The binder covered a broad surface of a NUDIX domain-containing protein from Eilatimonas milleporae: two exposed strand edges, the hydrophobic face of a nearby helix, and arginine-bearing loops around them.

Target sequence: MQTPGLPVSAKALIMTPRGRVLILRKTNGLFDLPGGKLEMGEGVFDALSREVDEETGLRVDMMALVAAGLKRRPGLGPRLVRVYAGRLTGQGDRMDPGQGVRDGGRSGPGAVPAAPRLSSEHDWGAFLTPAAALRLDLAPPYALALARVFRLRIPARARARVHPLL

Starting minibinder, 76 residues: GIVFKLPKGMTESEIIRLLIKLAKELKDEPDYDITVVTDEDLGQALDEDPEPGPIDKEKYKKIFKRVLKEVKEESQ

In silico complex, binder last:
């Protein structure tokens, strides 16, 4: 069965050994997970490993689908988003110590000595605790994936954006 | 956004087909993101939601049930 006319993205919820998660921010201010559009003929895990390396310089083991959904885009129609859990296994070809962003309230993850390399599509990235990540204005598939993986409740403010059915 | 809780045992292919059908059924509805989840614990974490705003839950439940049935039948 084809996926006619519906763009598909795969995203990685990357976990460090100490239980932090990588969150990016797009240049338009929206918070994001690493990943991108799938290319024809490409397996999802291969695509995610490639996109994560290109965007962050990190190496990951991809594991399982933890959430999926439709991200509605004004004027562009919906995009299918699939979120996979992954574990950080190493660094890519280069780390730039002192590059990247650690905001003042989130400077304490401690598990990663250098910030990830960022592509031109993102202007900020950090390894956050899952609780801190859930306080960000994440799209619902990302928030729900994070809450599932870490067995957390979504904060009341974020839950106001969600209508659970069935 | 809207969150649907999936029955256990759905394959990734079935989930993708479900979302494609939902996108078509819901194209004229407000621009809520849609998320589907299979984790029963996550569903319990959401049961205590404050009211996120008015939504006709019965309409969306009917749409979801019909679309889910179609996906399951196509997977046979």
């Amino acid at each position: 069965m084809q996926t006619p006319g519906l763009p598909v993205s795969a995203k990685a919820l990357i976990m460090t050994p100490r239980g932090r998660v990588l969150i990016l921010r797009k240049t338009n201010g929206l918070f994001d997970l690493p990943g991108g559009k799938l290319e024809m003929g490409e397996g999802v895990f291969d695509a995610l490993s490639r996109e994560v390396d290109e965007e962050t310089g990190l190496r990951v083991d991809m594991m399982a689908l933890v959430a999926a959904g439709l991200k509605r885009r004004p004027g562009l129609g919906p995009r299918l988003v699939r979120v996979y859990a992954g574990r950080l296994t190493g660094q890519g070809d280069r780390m730039d110590p002192g590059q990247g962003v650690r905001d003042g309230g989130r400077s304490g993850p401690g598990a990663v000595p250098a910030a990830p390399r960022l592509s031109s599509e993102h202007d900020w990235g950090a390894f956050l605790t899952p609780a801190a990540a859930l306080r960000l204005d994440l799209a619902p598939p990302y928030a729900l994936a994070l809450a599932r993986v870490f067995r957390l409740r979504i904060p009341a403010r974020a839950r106001a954006r969600v209508h659970p059915l069935l | 956004g809207i969150v649907f809780k999936l029955p256990k045992g759905m394959t990734e292919s079935e989930i993708i087909r479900l979302l494609i059908k939902l996108a078509k059924e819901l194209k004229d509805e407000p621009d809520y993101d849609i998320t589907v989840v299979t984790d029963e614990d996550l569903g319990q974490a959401l049961d205590e939601d404050p009211e996120p705003g008015p939504i006709d839950k019965e309409k969306y439940k009917k749409i979801f049930k019909r679309v889910l049935k179609e996906v399951k039948e196509e997977s046979q």

All structures and binding outcomes here came from computed models of the interface, and none was measured.

At the start, the binder's first strand paired with target R161 to L165, and its second with target A68 to L70. Its first helix lay against the target's sheet, its second against target L144 to R148, and its third against the target's terminal L165 and L166. Each mutant was compared with its parent, the best design up to that point.

## Mutant 1: D31S

With D31S, binding to the target was predicted to improve. Binder D31, in a loop, had formed a salt bridge with target R72, whereas serine rested against target R72, R73 and P74. The backbone of binder Y32 also gained a hydrogen bond to R72, although binder K5 lost its backbone pairing with target L165. A small, neutral residue may have let the two loops fit more closely. This mutant became the parent.

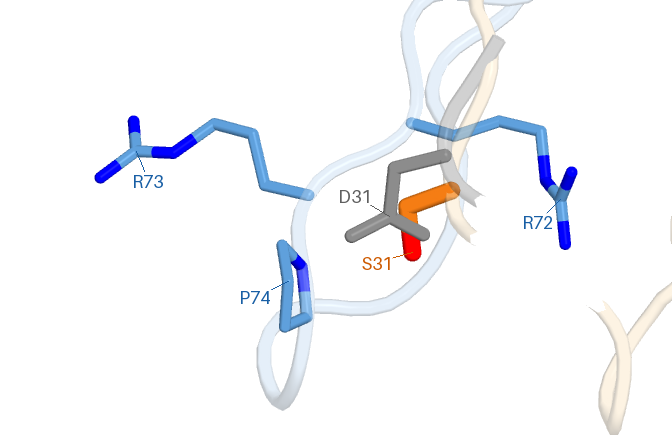
D31S beside target R72, R73 and P74, with the old side chain gray, the new one orange and target residues blue. Only one of the repeated predictions is pictured each time, with dashes for its possible hydrogen bonds; the discussion ignores those that don't recur across predictions.

## Mutant 2: A23M/L26E

Variant A23M/L26E had far lower predicted affinity than the parent. In the binder's first helix, A23 had nestled against target L6, L70 and P78, while the L26 backbone hydrogen-bonded to target R72. The mutant could not be placed reliably on the target. Methionine may have been too large for the alanine's niche, but neither substitution was tested alone.

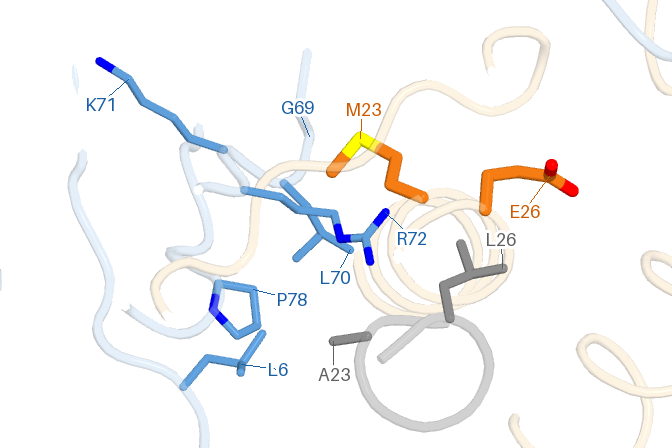
A23M/L26E laid onto the parent's pose, near target L6, L70, R72 and P78.

## Mutant 3: G1M

Introducing G1M sharply decreased predicted affinity. Binder G1 had begun the first strand with a backbone hydrogen bond to target R161, and with methionine no dependable complex emerged. Glycine's small size or backbone freedom may have been needed there.

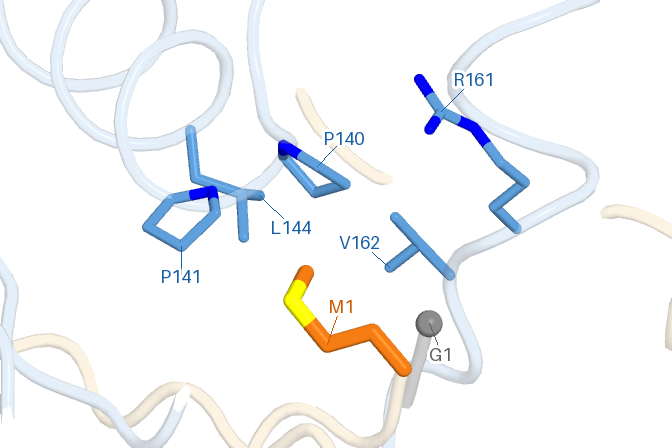
G1M near target P140, P141, L144, R161 and V162.

## Mutant 4: L46R

With L46R, binding was predicted to be severely compromised. Binder L46, on the second helix, had sat against target L144, I154 and P164, and the mutant's binding mode was uncertain. Arginine probably brought a charge into a patch better suited to hydrocarbon, with target arginines close by.

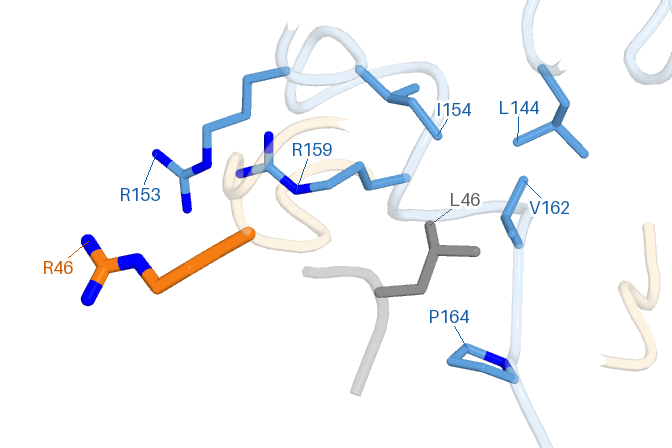
L46R laid onto the parent's pose, near target L144, I154, R159 and P164.

## Mutant 5: K65N

Variant K65N fell below the parent in predicted affinity. Binder K65, on the third helix, had leaned on target L166, whereas asparagine made no lasting contact. Lysine's long hydrocarbon stem can pack against leucine, a reach that asparagine probably lacked. Binder P30 and S31 also lost contacts with the target's R72 to P74 loop.

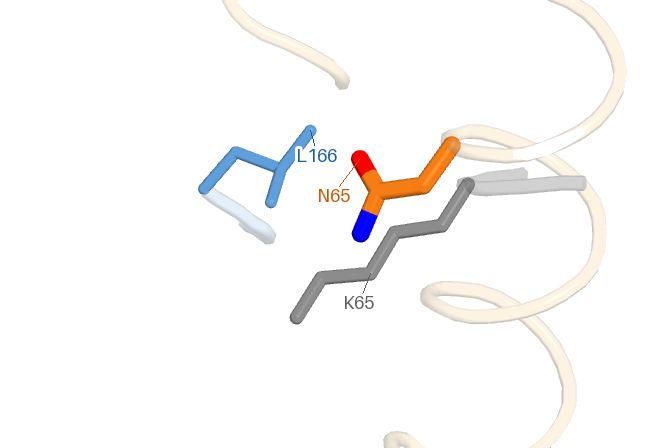
K65N beside target L166.

## Mutant 6: L22Q/D33N

Introducing L22Q/D33N greatly lowered predicted affinity. Binder L22, in the first helix, had only grazed target L70, and binder loop residue D33 had hydrogen-bonded to the backbone of target R72. No convincing bound arrangement remained. Glutamine may have disturbed the binder's own packing, or asparagine may have altered that hydrogen bond.

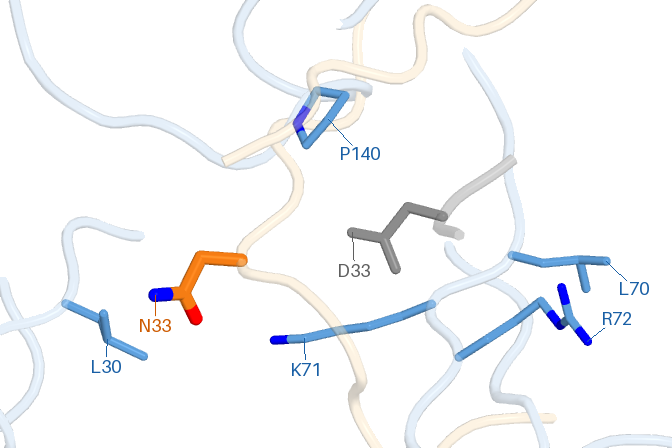
D33N laid onto the parent's pose, near target L70, K71 and R72.

## Mutant 7: E12L/L46D/E51N/K65Q

With E12L/L46D/E51N/K65Q, binding was expected to suffer badly. Binder E12, in the first helix, had made a salt bridge to target R82 and a hydrogen bond to target Y84, neither available to a leucine side chain. L46D put a charge at the hydrophobic site tested earlier, K65Q changed a partner of target L166, and binder E51 had scarcely reached target H163. The complex could not be modelled with confidence, and no single substitution could be blamed.

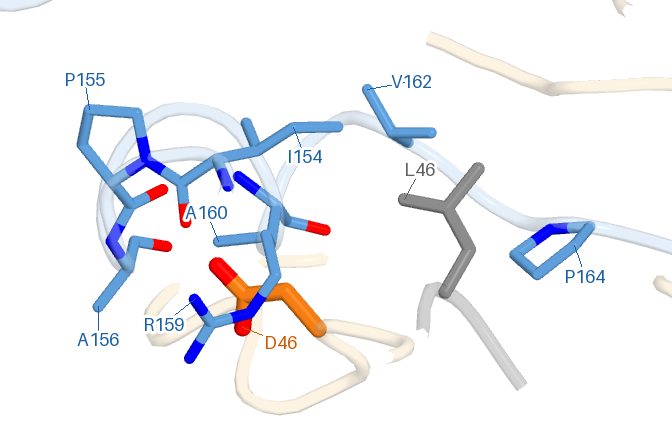
L46D laid onto the parent's pose, near target I154, R159, V162 and P164.

## Mutant 8: Y32R/K57H

Variant Y32R/K57H had lower computed affinity than the parent. The backbone hydrogen bond from binder position 32 to target R72 dwindled to a faint contact, and binder P30 and S31 also lost contacts with that target loop. Histidine at binder position 57, on the third helix, kept lysine's packing against target L165. Repulsion between the new arginine and R72 was a plausible cause, though not an isolated one.

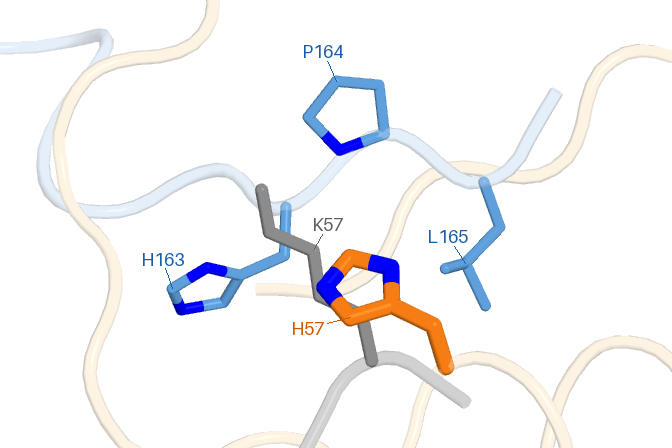
K57H beside target H163, P164 and L165.

## Mutant 9: V37I/A45Q

Introducing V37I/A45Q increased predicted affinity. On the binder's second strand, I37 met target L144 as valine had. On its second helix, A45 had made no consistent contact, but Q45 lay against target R153 and I154 and hydrogen-bonded to the I154 backbone. Glutamine's length and amide seemed suited to this exposed loop, although isoleucine may also have contributed. Both substitutions were carried forward.

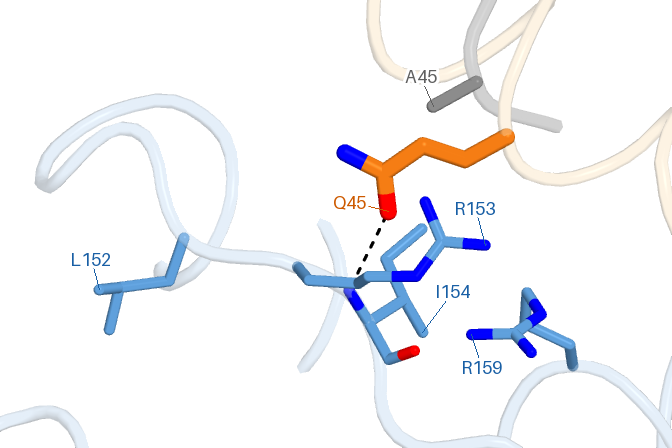
A45Q beside target L152, R153, I154 and R159.

## Mutant 10: L19Y

With L19Y, binding was predicted to be much weaker. Binder L19 had projected from the first helix onto target A68, G69, L70 and L80, and the mutant found no trustworthy placement. The target's small alanine and glycine probably left a shallow hollow that fitted leucine but not a bulkier ring with a polar tip.

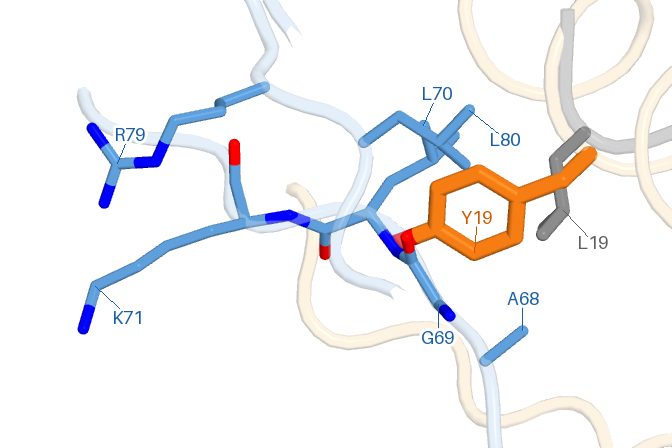
L19Y laid onto the parent's pose, near target A68, G69, L70 and L80.

## Mutant 11: F64V

Variant F64V showed a large drop in predicted affinity. Binder F64, on the third helix, had covered target L166, while valine merely brushed target L165. Binder K5 lost its packing against L166 too. Valine was probably too short to shelter that terminal leucine.

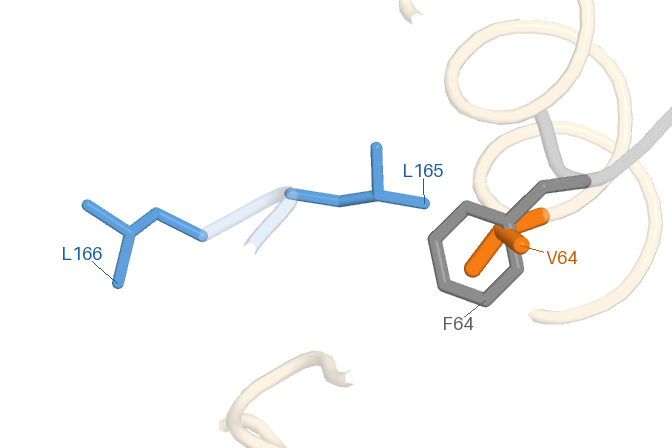
F64V beside target L165 and L166.

## Mutant 12: Y32K

Introducing Y32K cut predicted affinity steeply. This binder loop residue lost its backbone hydrogen bond to target R72, and the binder shifted: its T38 paired with target V66, while its K5, I16 and I34 lost contacts with target L165, R82 and L70, respectively. Together with mutant 8, this suggested that positive charge was unwelcome near R72, or that tyrosine helped shape the binder's loop.

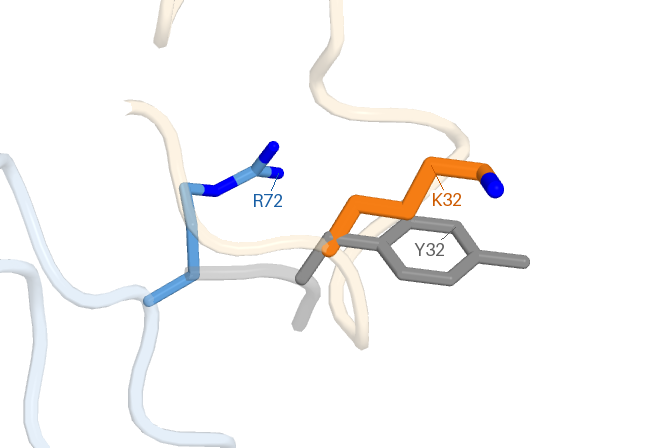
Y32K beside target R72.

## Mutant 13: T38S

With T38S, binding was expected to improve. In the loop after the binder's second strand, threonine and serine alike made only marginal contact with target R148, so the contacts did not explain the gain. The substitution was kept.

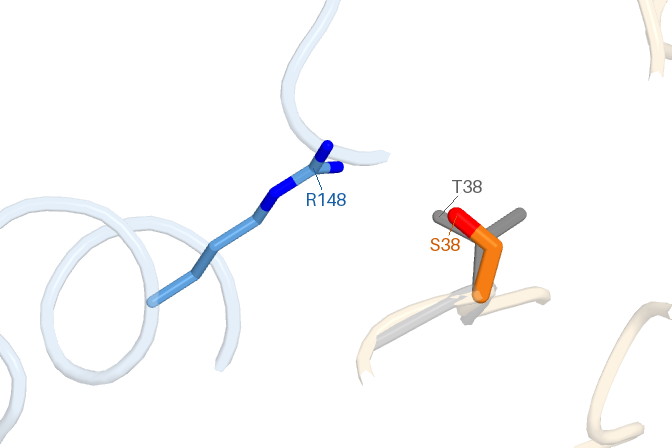
T38S beside target R148.

## Mutant 14: P30L/S31Y/L42E/E48A

Variant P30L/S31Y/L42E/E48A fell far below the parent in predicted affinity. Binder P30 and S31 had fitted against the target's R72 to P74 loop. On the binder's second helix, L42 had touched target L144, A147, R148 and I154, and E48 had formed a salt bridge with target R153. No reliable complex was obtained. Added bulk in the loop, a buried charge or the missing salt bridge could each have been responsible.

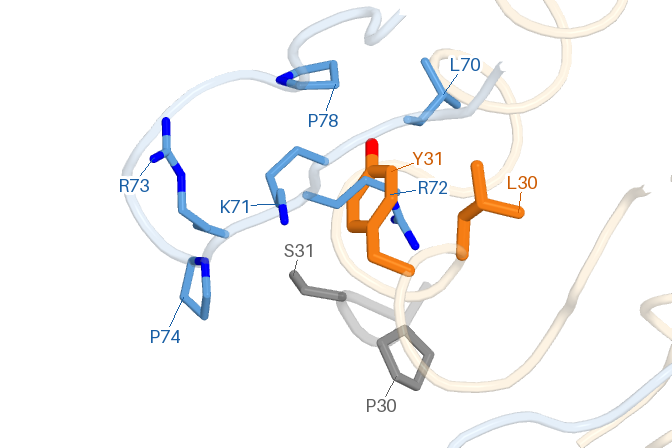
P30L/S31Y laid onto the parent's pose, near target R72, R73 and P74.

## Mutant 15: K5L/I20V/L42I/E51L

Introducing K5L/I20V/L42I/E51L raised predicted affinity. Binder L5 kept the strand pairing with target L165 and the packing against target L166, though not lysine's hydrogen bond to the latter. Binder I42 retained target A147, R148 and I154 but left L144. In the binder's first helix, V20 met target L6 more lightly than isoleucine had, and binder loop position 51 still had no stable partner.

Nearby, binder I37, S38 and D39 gained packing, a backbone hydrogen bond and a salt bridge, respectively, all with target R148. Closer engagement of that arginine may have explained the gain, but no single substitution could be credited. All were kept.

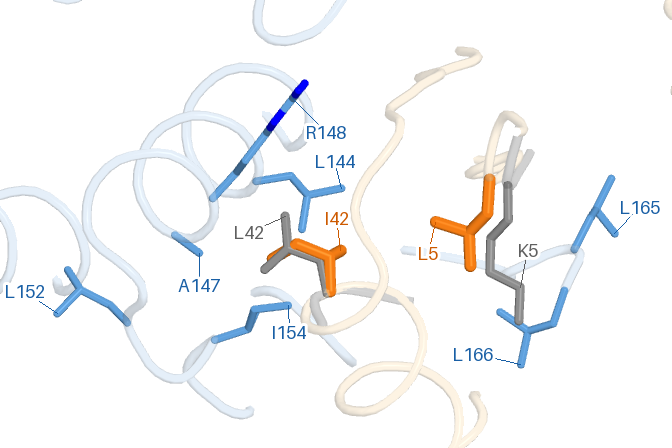
K5L/L42I with target L144, A147, R148, I154, L165 and L166.

## Mutant 16: K27R

With K27R, predicted binding was essentially untouched. Both side chains at this binder loop position only skimmed target R72, consistent with a conservative exchange at the rim of the interface. The parent was retained.

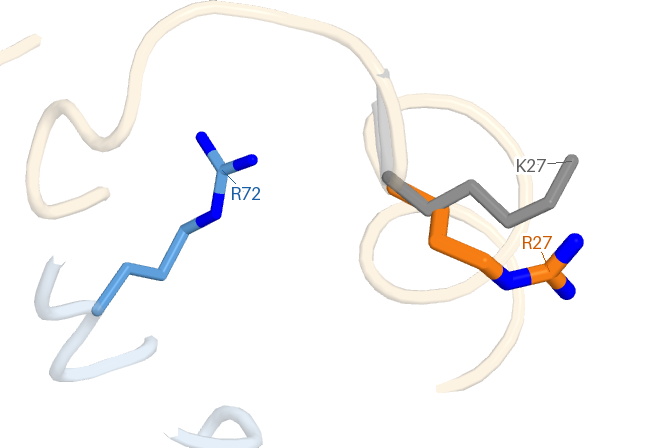
K27R beside target R72.

## Mutant 17: V3H

Variant V3H had much lower computed affinity than the parent. Binder V3, in the first strand, had paired its backbone with target H163 and L165 and tucked its side chain against target L144 and V162. The mutant's position on the target was left in doubt. Histidine, larger and more polar, probably suited this hydrophobic site poorly.

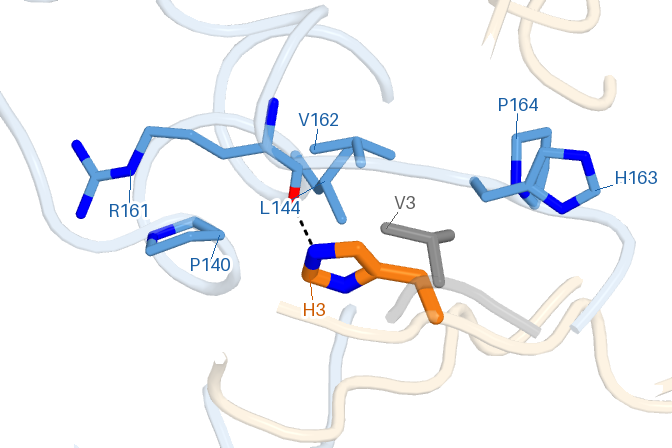
V3H near target L144, V162, H163 and P164.

## The resulting design

Mutant 15 was the best design overall. It carried K5L/I20V/D31S/V37I/T38S/L42I/A45Q/E51L, had a confidently modelled interface, and was predicted to bind far better than the start.

Final sequence: GIVFLLPKGMTESEIIRLLVKLAKELKDEPSYDITVISDEDIGQQLDEDPLPGPIDKEKYKKIFKRVLKEVKEESQ

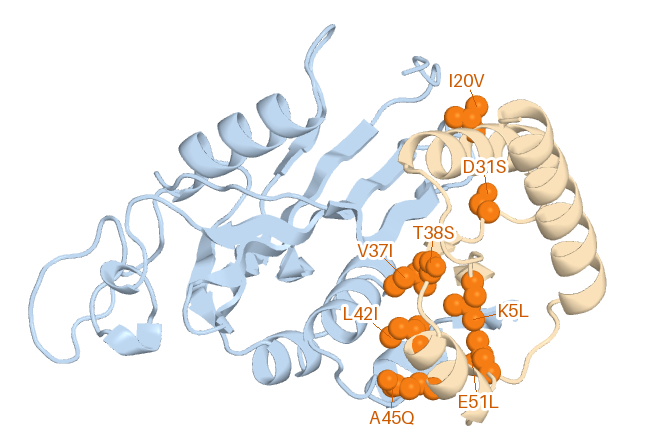
The final complex, with the target pale blue, the binder pale orange and side chains that differ from the start as orange spheres.

## What the predictions favored

The predictions favored a binder that paired with both target strand edges, through its positions 1, 3 and 5 on one side and 34 and 36 on the other. Around these strands they favored closely sized nonpolar residues: binder G1, V3, L19 and L46, leucine or isoleucine at 42, the large ring of F64 and, less certainly, the small A23.

Polar contacts lined the rim. The preferred designs placed binder S31 and Y32 by the target's R72 loop, binder S38 and D39 by target R148, and binder Q45 by the backbone of target I154. They kept the long side chain of binder K65, and also the acidic E12 and E48 facing target R82 and R153, although those two were never changed alone.

The binder changes to avoid were added bulk at 1, 3 or 19, shorter side chains at 64 or 65, positive charge at 32, and charge at 46 or, more tentatively, at 42.